The target was a MoaD/ThiS family protein from Candidatus Bathyarchaeota archaeon.

Target sequence: MLRVKVVLFGHLREAVGCKELEIENLNITQVNDVIDFLKNKFPNFKEILGKLAPGEAIAILVNNKVALKNAELKNGDEVVLIPPISGG

Starting nanobody, numbered sequentially along the chain: QVQLVESGGGPVEAGGSLRLSCAASGRTSSIDSMAWFRQAPGKEREFLSVLFFEVGASSIADSVKGRFTMSRDPAKITVYLQMNGLKPEDTAVYYCAATSPEQVPSPSRVKYYDDWGQGTQVTVSS

Here is the predicted structure of the unmutated complex.
């Protein structure tokens, strides 16, 4: 069973309703799987991602290093999700 | 609906440990998540921890991280709060809460939870 910690900032934290989640799930192998999990469980998270403007993206860190959505995850990894900064 | 019964509270000396239990009964197949909150005298209810059952996700508040651990009994709808290194500041009524999947998740918010236990008193002496 893969265990991953997900840390959320800004609007993403508000959309999920907590600062962080520990996810224990056999179907999570990449950052994309974490994002899909959050979209499926948290409608407000899904809405934020669906409303991103062209060129906007959430920032992803895996163990404090910049990562892409297809980055593979290992047991005990920490995924940080940071919303884009709006101009205002 | 769902009935929640907390147990395991009581007096404890500072530095000590307690394990709280919350047993759910009634329409337990509809439970999506269960959580622990506490309310110290004169304060609002404080979120401590949540466990989402089907999806295998959990969260714990920073104020108790490293000292408190939430878990569940895999055979029943029962959750636990293991409390270690207790301090006088942990003195509060501890509440168990549960909600169904139809609510929009907001696990740190009191209004997210449909059902609440009556609470169990934890008193930590110095």
């Amino acid at each position: 069973m893969l265990r991953v910690k997900v840390v959320l900032f800004g609007h993403l934290r508000e959309a999920v309703g907590c600062k962080e989640l520990e996810i224990e799930n056999l179907n999570i192998t990449q950052v994309n799987d974490v994002i899909d999990f959050l979209k499926n469980k948290f409608p407000n998270f899904k809405e934020i991602l669906g409303k991103l403007a062209p060129g906007e993206a959430i920032a992803i860190l895996v163990n404090n290093k910049v990562a892409l959505k297809n980055a593979e995850l290992k047991n005990g990894d920490e995924v940080v999700l940071i919303p884009p900064i709006s101009g205002g | 609906q769902v009935q929640l019964v907390e147990s395991g509270g009581g007096p404890v000396e500072a530095g000590g440990s307690l394990r709280l239990s919350c047993a759910a009964s009634g329409r337990t197949s509809s439970i999506d998540s269960m959580a622990w909150f506490r309310q110290a005298p004169g304060k609002e209810r404080e979120f401590l921890s949540v466990l989402f059952f089907e999806v295998g996700a959990s969260s714990i508040a920073d104020s108790v991280k490293g000292r408190f651990t939430m878990s569940r009994d895999p055979a029943k709808i029962t959750v636990y709060l293991q409390m270690n290194g207790l301090k006088p500041e942990d003195t509060a009524v501890y509440y168990c809460a549960a909600t169904s999947p139809e609510q929009v998740p907001s696990p740190s918010r009191v209004k997210y939870y449909d059902d609440w236990g009556q609470g169990t008193q934890v008193t930590v002496s110095s």

Every structure and every verdict on binding here came from prediction, not from measurement.

The first variant made two substitutions in the nanobody, V55I in CDR2 and P107V in CDR3. V55 had rested against the target's F37, and P107 against its G17 and C18. The pair came out ahead of the starting design in the prediction and became the reference. I55 reached target I28 as well as F37, and its backbone hydrogen-bonded to N25. V107 added packing on target F42 and a backbone hydrogen bond with V16, though the binder's S108 lost one with G17. Fuller hydrophobic contact probably helped, as may the backbone NH that proline lacks, but the credit could not be divided.

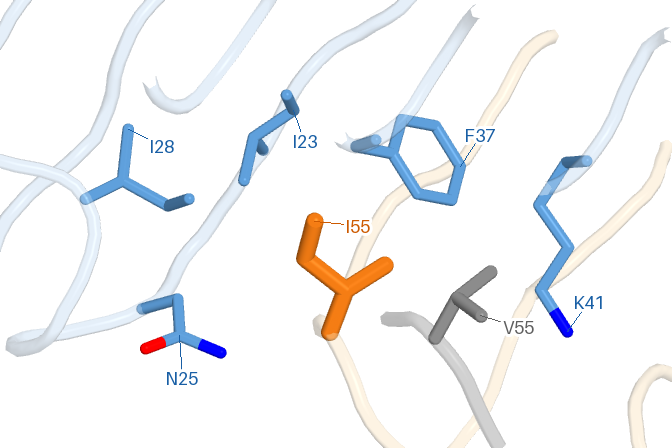
V55I with target I23, N25, I28, F37 and K41; close-ups show the old side chain in gray, the new in orange and target residues in blue. In every panel, a dashed line is a polar contact in that particular model; the text follows the consensus of the predictions, so the two can differ.

Next came P101S and Q103E, at two CDR3 positions with no steady hold on the target. The prediction put this variant about level with the reference, which stayed. S101 still made no lasting contact, E103 lay against target P43, and the backbones of binder E102 and V104 bonded to target K41. Those additions brought no evident advantage.

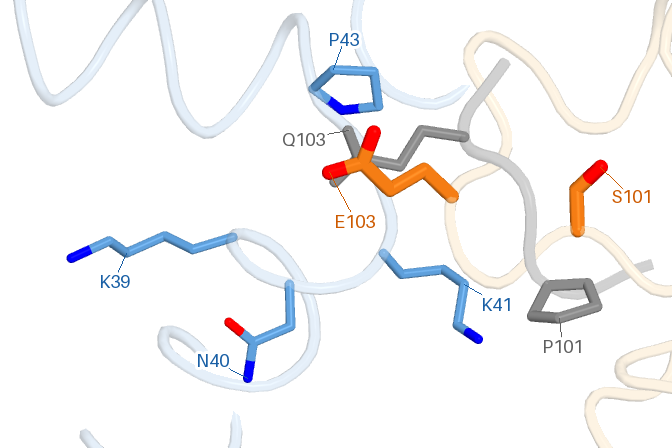
Q103E and P101S, with target K39, N40, K41 and P43.

E54D shortened an acidic CDR2 side chain that had only grazed target N25. It came out behind in the prediction and was dropped. Yet D54 formed a salt bridge with target K41, and binder I55 gained contact with target I23. The contacts did not explain the loss, although an exposed salt bridge often earns little, since both charges must shed water to form it.

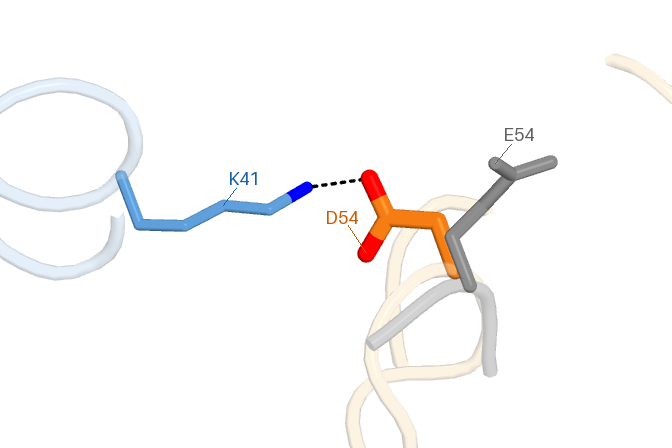
E54D, with target K41.

The following variant combined S59V with Q103F. In CDR2, S59 had touched target C18 and hydrogen-bonded to the backbone of E20, while Q103 had no steady partner. The reference stayed ahead in the prediction. V59 packed against target C18 and L21, F103 against P43, and binder V104 engaged K41. However, the bond to E20 went with the serine hydroxyl, and binder V107 and S108 lost their bonds to target V16 and G17. Trading these hydrogen bonds for nonpolar contact may have been the cost.

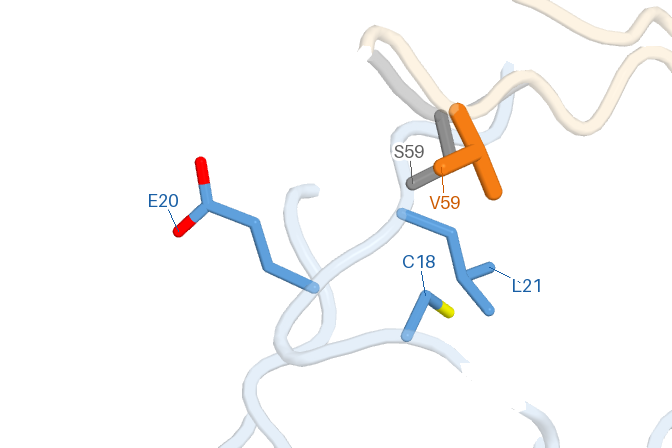
S59V, with target C18, E20 and L21.

G56S added a side chain to a CDR2 glycine whose backbone hydrogen-bonded with that of target E24. In the prediction it fell behind. Serine kept the bond and also leaned on E24, while binder S59 picked up target L21, so no lost contact accounted for the result.

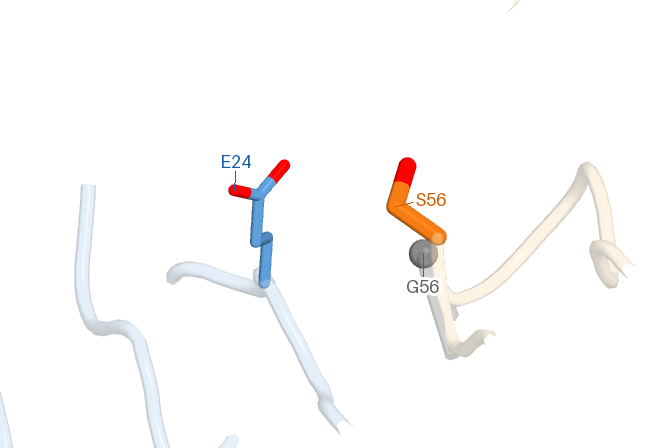
G56S, with target E24.

E54D, Q103E and V104I were then tried together. Binder E54 had brushed target N25, Q103 had no stable contact, and V104 in CDR3 had skimmed target K41 and P43. This variant also finished behind in the prediction. D54 stayed at the fringe of target N25, and E103 and I104 scarcely reached P43. Since E54D had lost ground alone, it was a plausible cause here.

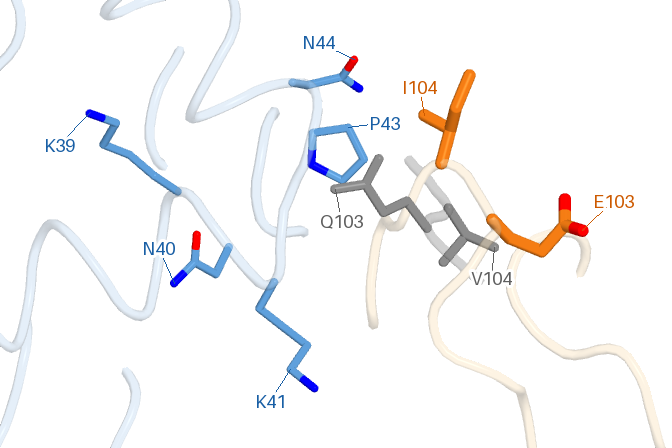
V104I and Q103E, with target K39, N40, K41, P43 and N44.

Another variant brought together S59R, S106K and V107I. S59 had held target C18 and E20, and S106 in CDR3 had hovered near E14, V16 and G17. V107 had bonded to target V16 and packed against G17, C18 and F42. The prediction placed the variant far behind. No reliable binding arrangement emerged, so there were no new contacts to read. Larger side chains at the close-fitting positions 59 and 107 may have crowded the interface, but no single substitution could be blamed.

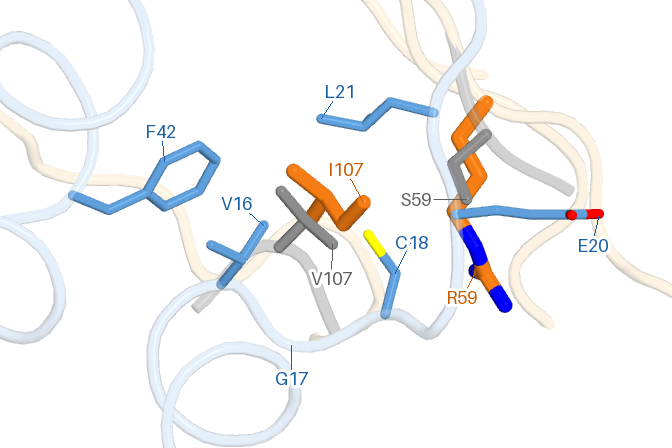
V107I and S59R, with target V16, G17, C18, E20, L21 and F42.

D32S, V104F and S106L came next. D32 in CDR1 had formed a salt bridge with target K41, whereas V104 and S106 had made only glancing contacts. This set trailed the reference by a wide margin in the prediction. S32 hardly reached target K41, and although F104 made a backbone bond with that lysine, L106 merely skirted E14 through G17. Binder D62 also lost its packing on target K19, and S108 its bond to G17. Removing the D32 charge was a likely contributor, though it was not tested alone.

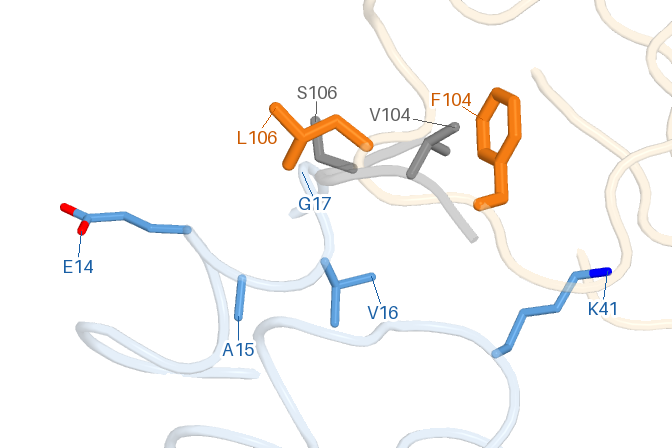
S106L and V104F, with target E14, A15, V16, G17 and K41.

I55L was then paired with S106I. I55 had packed against target I28 and F37 and bonded to N25 through its backbone, while S106 sat loosely at the edge. The pair came out behind in the prediction. L55 touched target N25 and F37 but lost both I28 and the hydrogen bond. I106 gained no firm contact, and a new salt bridge from binder E54 to target K41 did not rescue the variant. Isoleucine's branching may have fitted this patch better than leucine's.

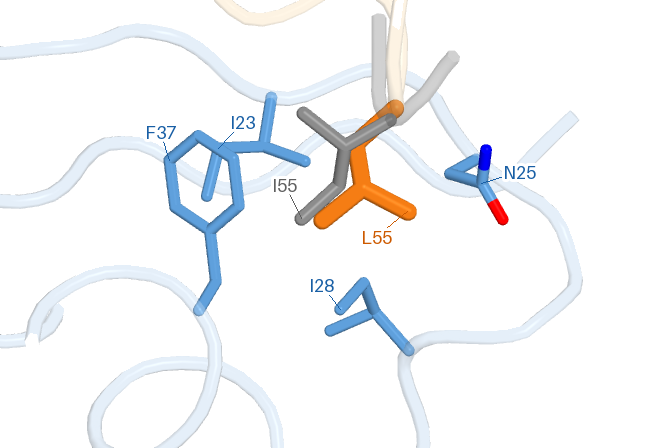
I55L, with target I23, N25, I28 and F37.

D32Y and I55F placed aromatic rings where the binder had its salt bridge to target K41 and its packing on I28 and F37. Again the prediction left the reference ahead. F55 preserved the isoleucine's contacts and added target I23, and binder V104 gained a backbone bond with K41. Y32 lay against that lysine but could not pair with its charge. As with D32S, the missing salt bridge was a reasonable suspect.

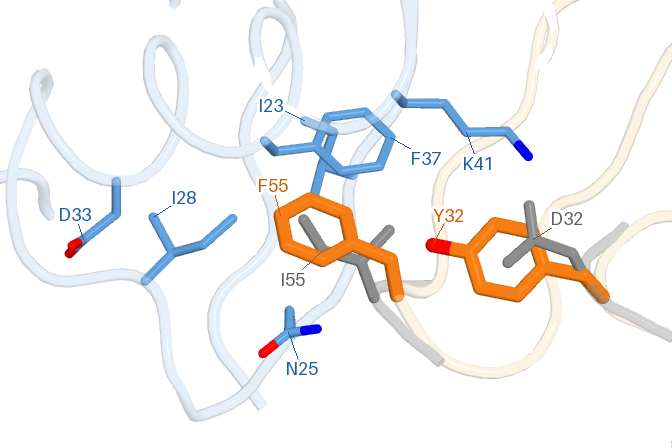
I55F and D32Y, with target I23, N25, I28, D33, F37 and K41.

The next variant carried G56R, P101S and V104I. G56 had bonded to the backbone of target E24, P101 had no regular partner, and V104 had only brushed K41 and P43. It moved ahead in the prediction, and all three substitutions entered the new reference. R56 kept the backbone bond and lay against target E24, while S101 remained without steady contact. I104 made a backbone bond with target K41 and packed against K41 and F42. Binder E102 and Q103 also engaged K41, and A57 reached target I23.

A closer fit of CDR3 may have helped, as may a positive charge near the acidic E24, which serine had not offered. Still, P101S and V104I had each appeared before in variants that did not advance, and none of the three was isolated.

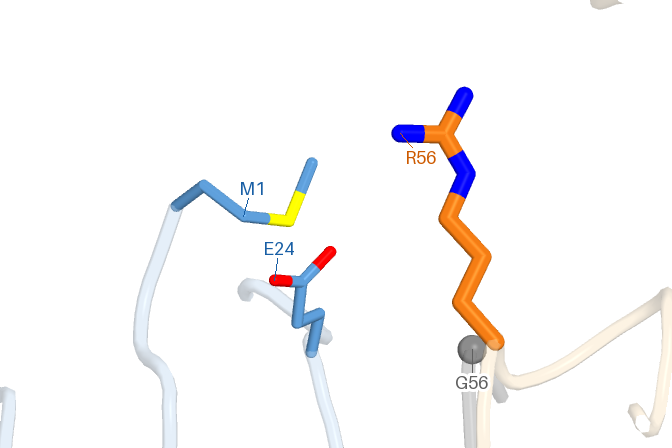
G56R, with target M1 and E24.

S58H and P105R followed. S58 in CDR2 had paired backbone to backbone with target E22, and P105 in CDR3 had rested on P43. The prediction put this variant behind the new reference. H58 kept the pairing and added packing and another hydrogen bond to target E22. R105 packed against and bonded to target N44 in place of the P43 contact, and binder A57 lost F37. The new polar contacts perhaps failed to repay the lost nonpolar packing and the proline's rigidity.

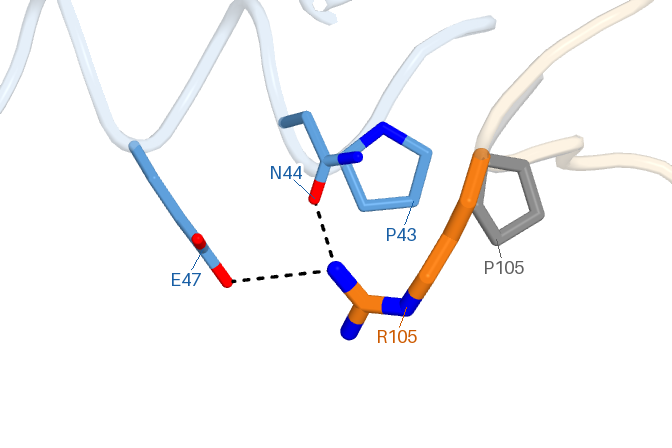
P105R, with target P43, N44 and E47.

F52L changed a single CDR2 residue that had packed against target K41 and F42. It came out ahead in the prediction and became the reference. Leucine kept both contacts, and binder I55 now reached K41, although I55 lost packing on target N25, R56 on E24 and A57 on F37. This gain belonged to one substitution. Possibly the smaller hydrophobic side chain let its neighbors settle better around the lysine.

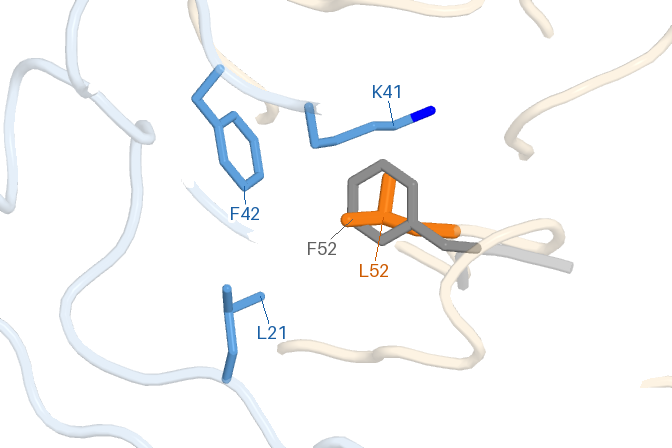
F52L, with target L21, K41 and F42.

Q103E was then tested alone. By now Q103 was hydrogen-bonding to the backbone of target N40 and packing against K41 and P43. The prediction was essentially unchanged, and glutamine stayed. E103 retained only the P43 contact, suggesting that the other two contributed little.

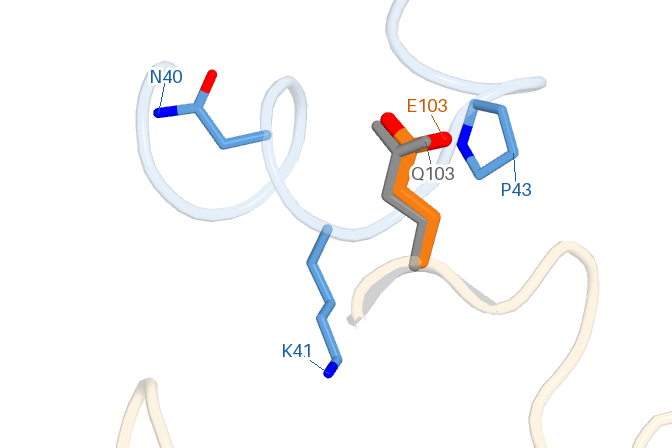
Q103E, with target N40, K41 and P43.

S106N replaced a serine that lightly touched target V16 and G17. The variant came out neither ahead nor behind in the prediction and was not kept. Asparagine added a hydrogen bond to the backbone of target E14, which at this edge may have been worth no more than a bond to water.

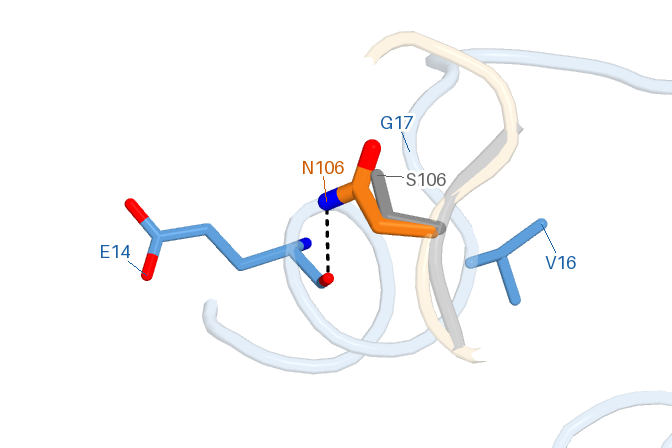
S106N, with target E14, V16 and G17.

R56G, S58T and I104V combined two reversions with a conservative change. R56, S58 and I104 had made backbone bonds with target E24, E22 and K41 respectively, and I104 had also packed against F42. The variant slipped behind in the prediction. All three bonds survived, but V104 no longer reached target F42, and binder L52, I55 and Q103 all lost their packing on K41. New contacts from binder L52 to target F37, I55 to I23 and E54 to K41 did not compensate. Looser packing around K41 and F42 was a plausible reason.

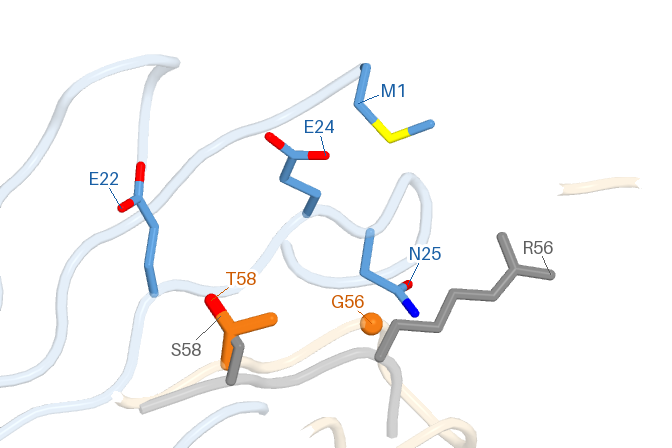
R56G and S58T, with target M1, E22, E24 and N25.

The best design overall was therefore the reference carrying F52L, V55I, G56R, P101S, V104I and P107V. It came out far ahead of the start in the prediction, with a confidently modelled interface.

Final sequence: QVQLVESGGGPVEAGGSLRLSCAASGRTSSIDSMAWFRQAPGKEREFLSVLLFEIRASSIADSVKGRFTMSRDPAKITVYLQMNGLKPEDTAVYYCAATSSEQIPSVSRVKYYDDWGQGTQVTVSS

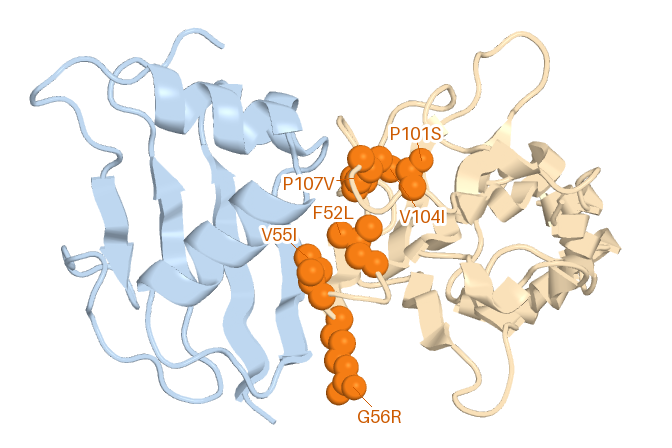
The whole final complex, with the target in pale blue, the binder in pale orange and side chains that differ from the start as orange spheres.

Taken together, the predictions favored medium-sized aliphatic side chains around the target's F37, K41 and F42: leucine at binder position 52, isoleucine at 55 and 104, and valine at 107. Only the leucine was tested alone. They also favored keeping the acidic D32 opposite target K41 and the small S59 bonded to the backbone of E20. Backbone hydrogen bonds from binder R56, S58, I104 and V107 to target E24, E22, K41 and V16 supported the interface, alongside salt bridges from framework D62 and K65 to target K19 and E20, which were never varied.

Aspartate at binder position 54 and serine at 56 were each disfavored alone. Variants that removed D32, replaced S59 or P105, or put bulky hydrophobic residues at 106 also fell behind, though always with other substitutions present. Modest polar changes at 103 and 106 made little difference, and an added hydrogen bond or salt bridge was no guarantee of better predicted binding.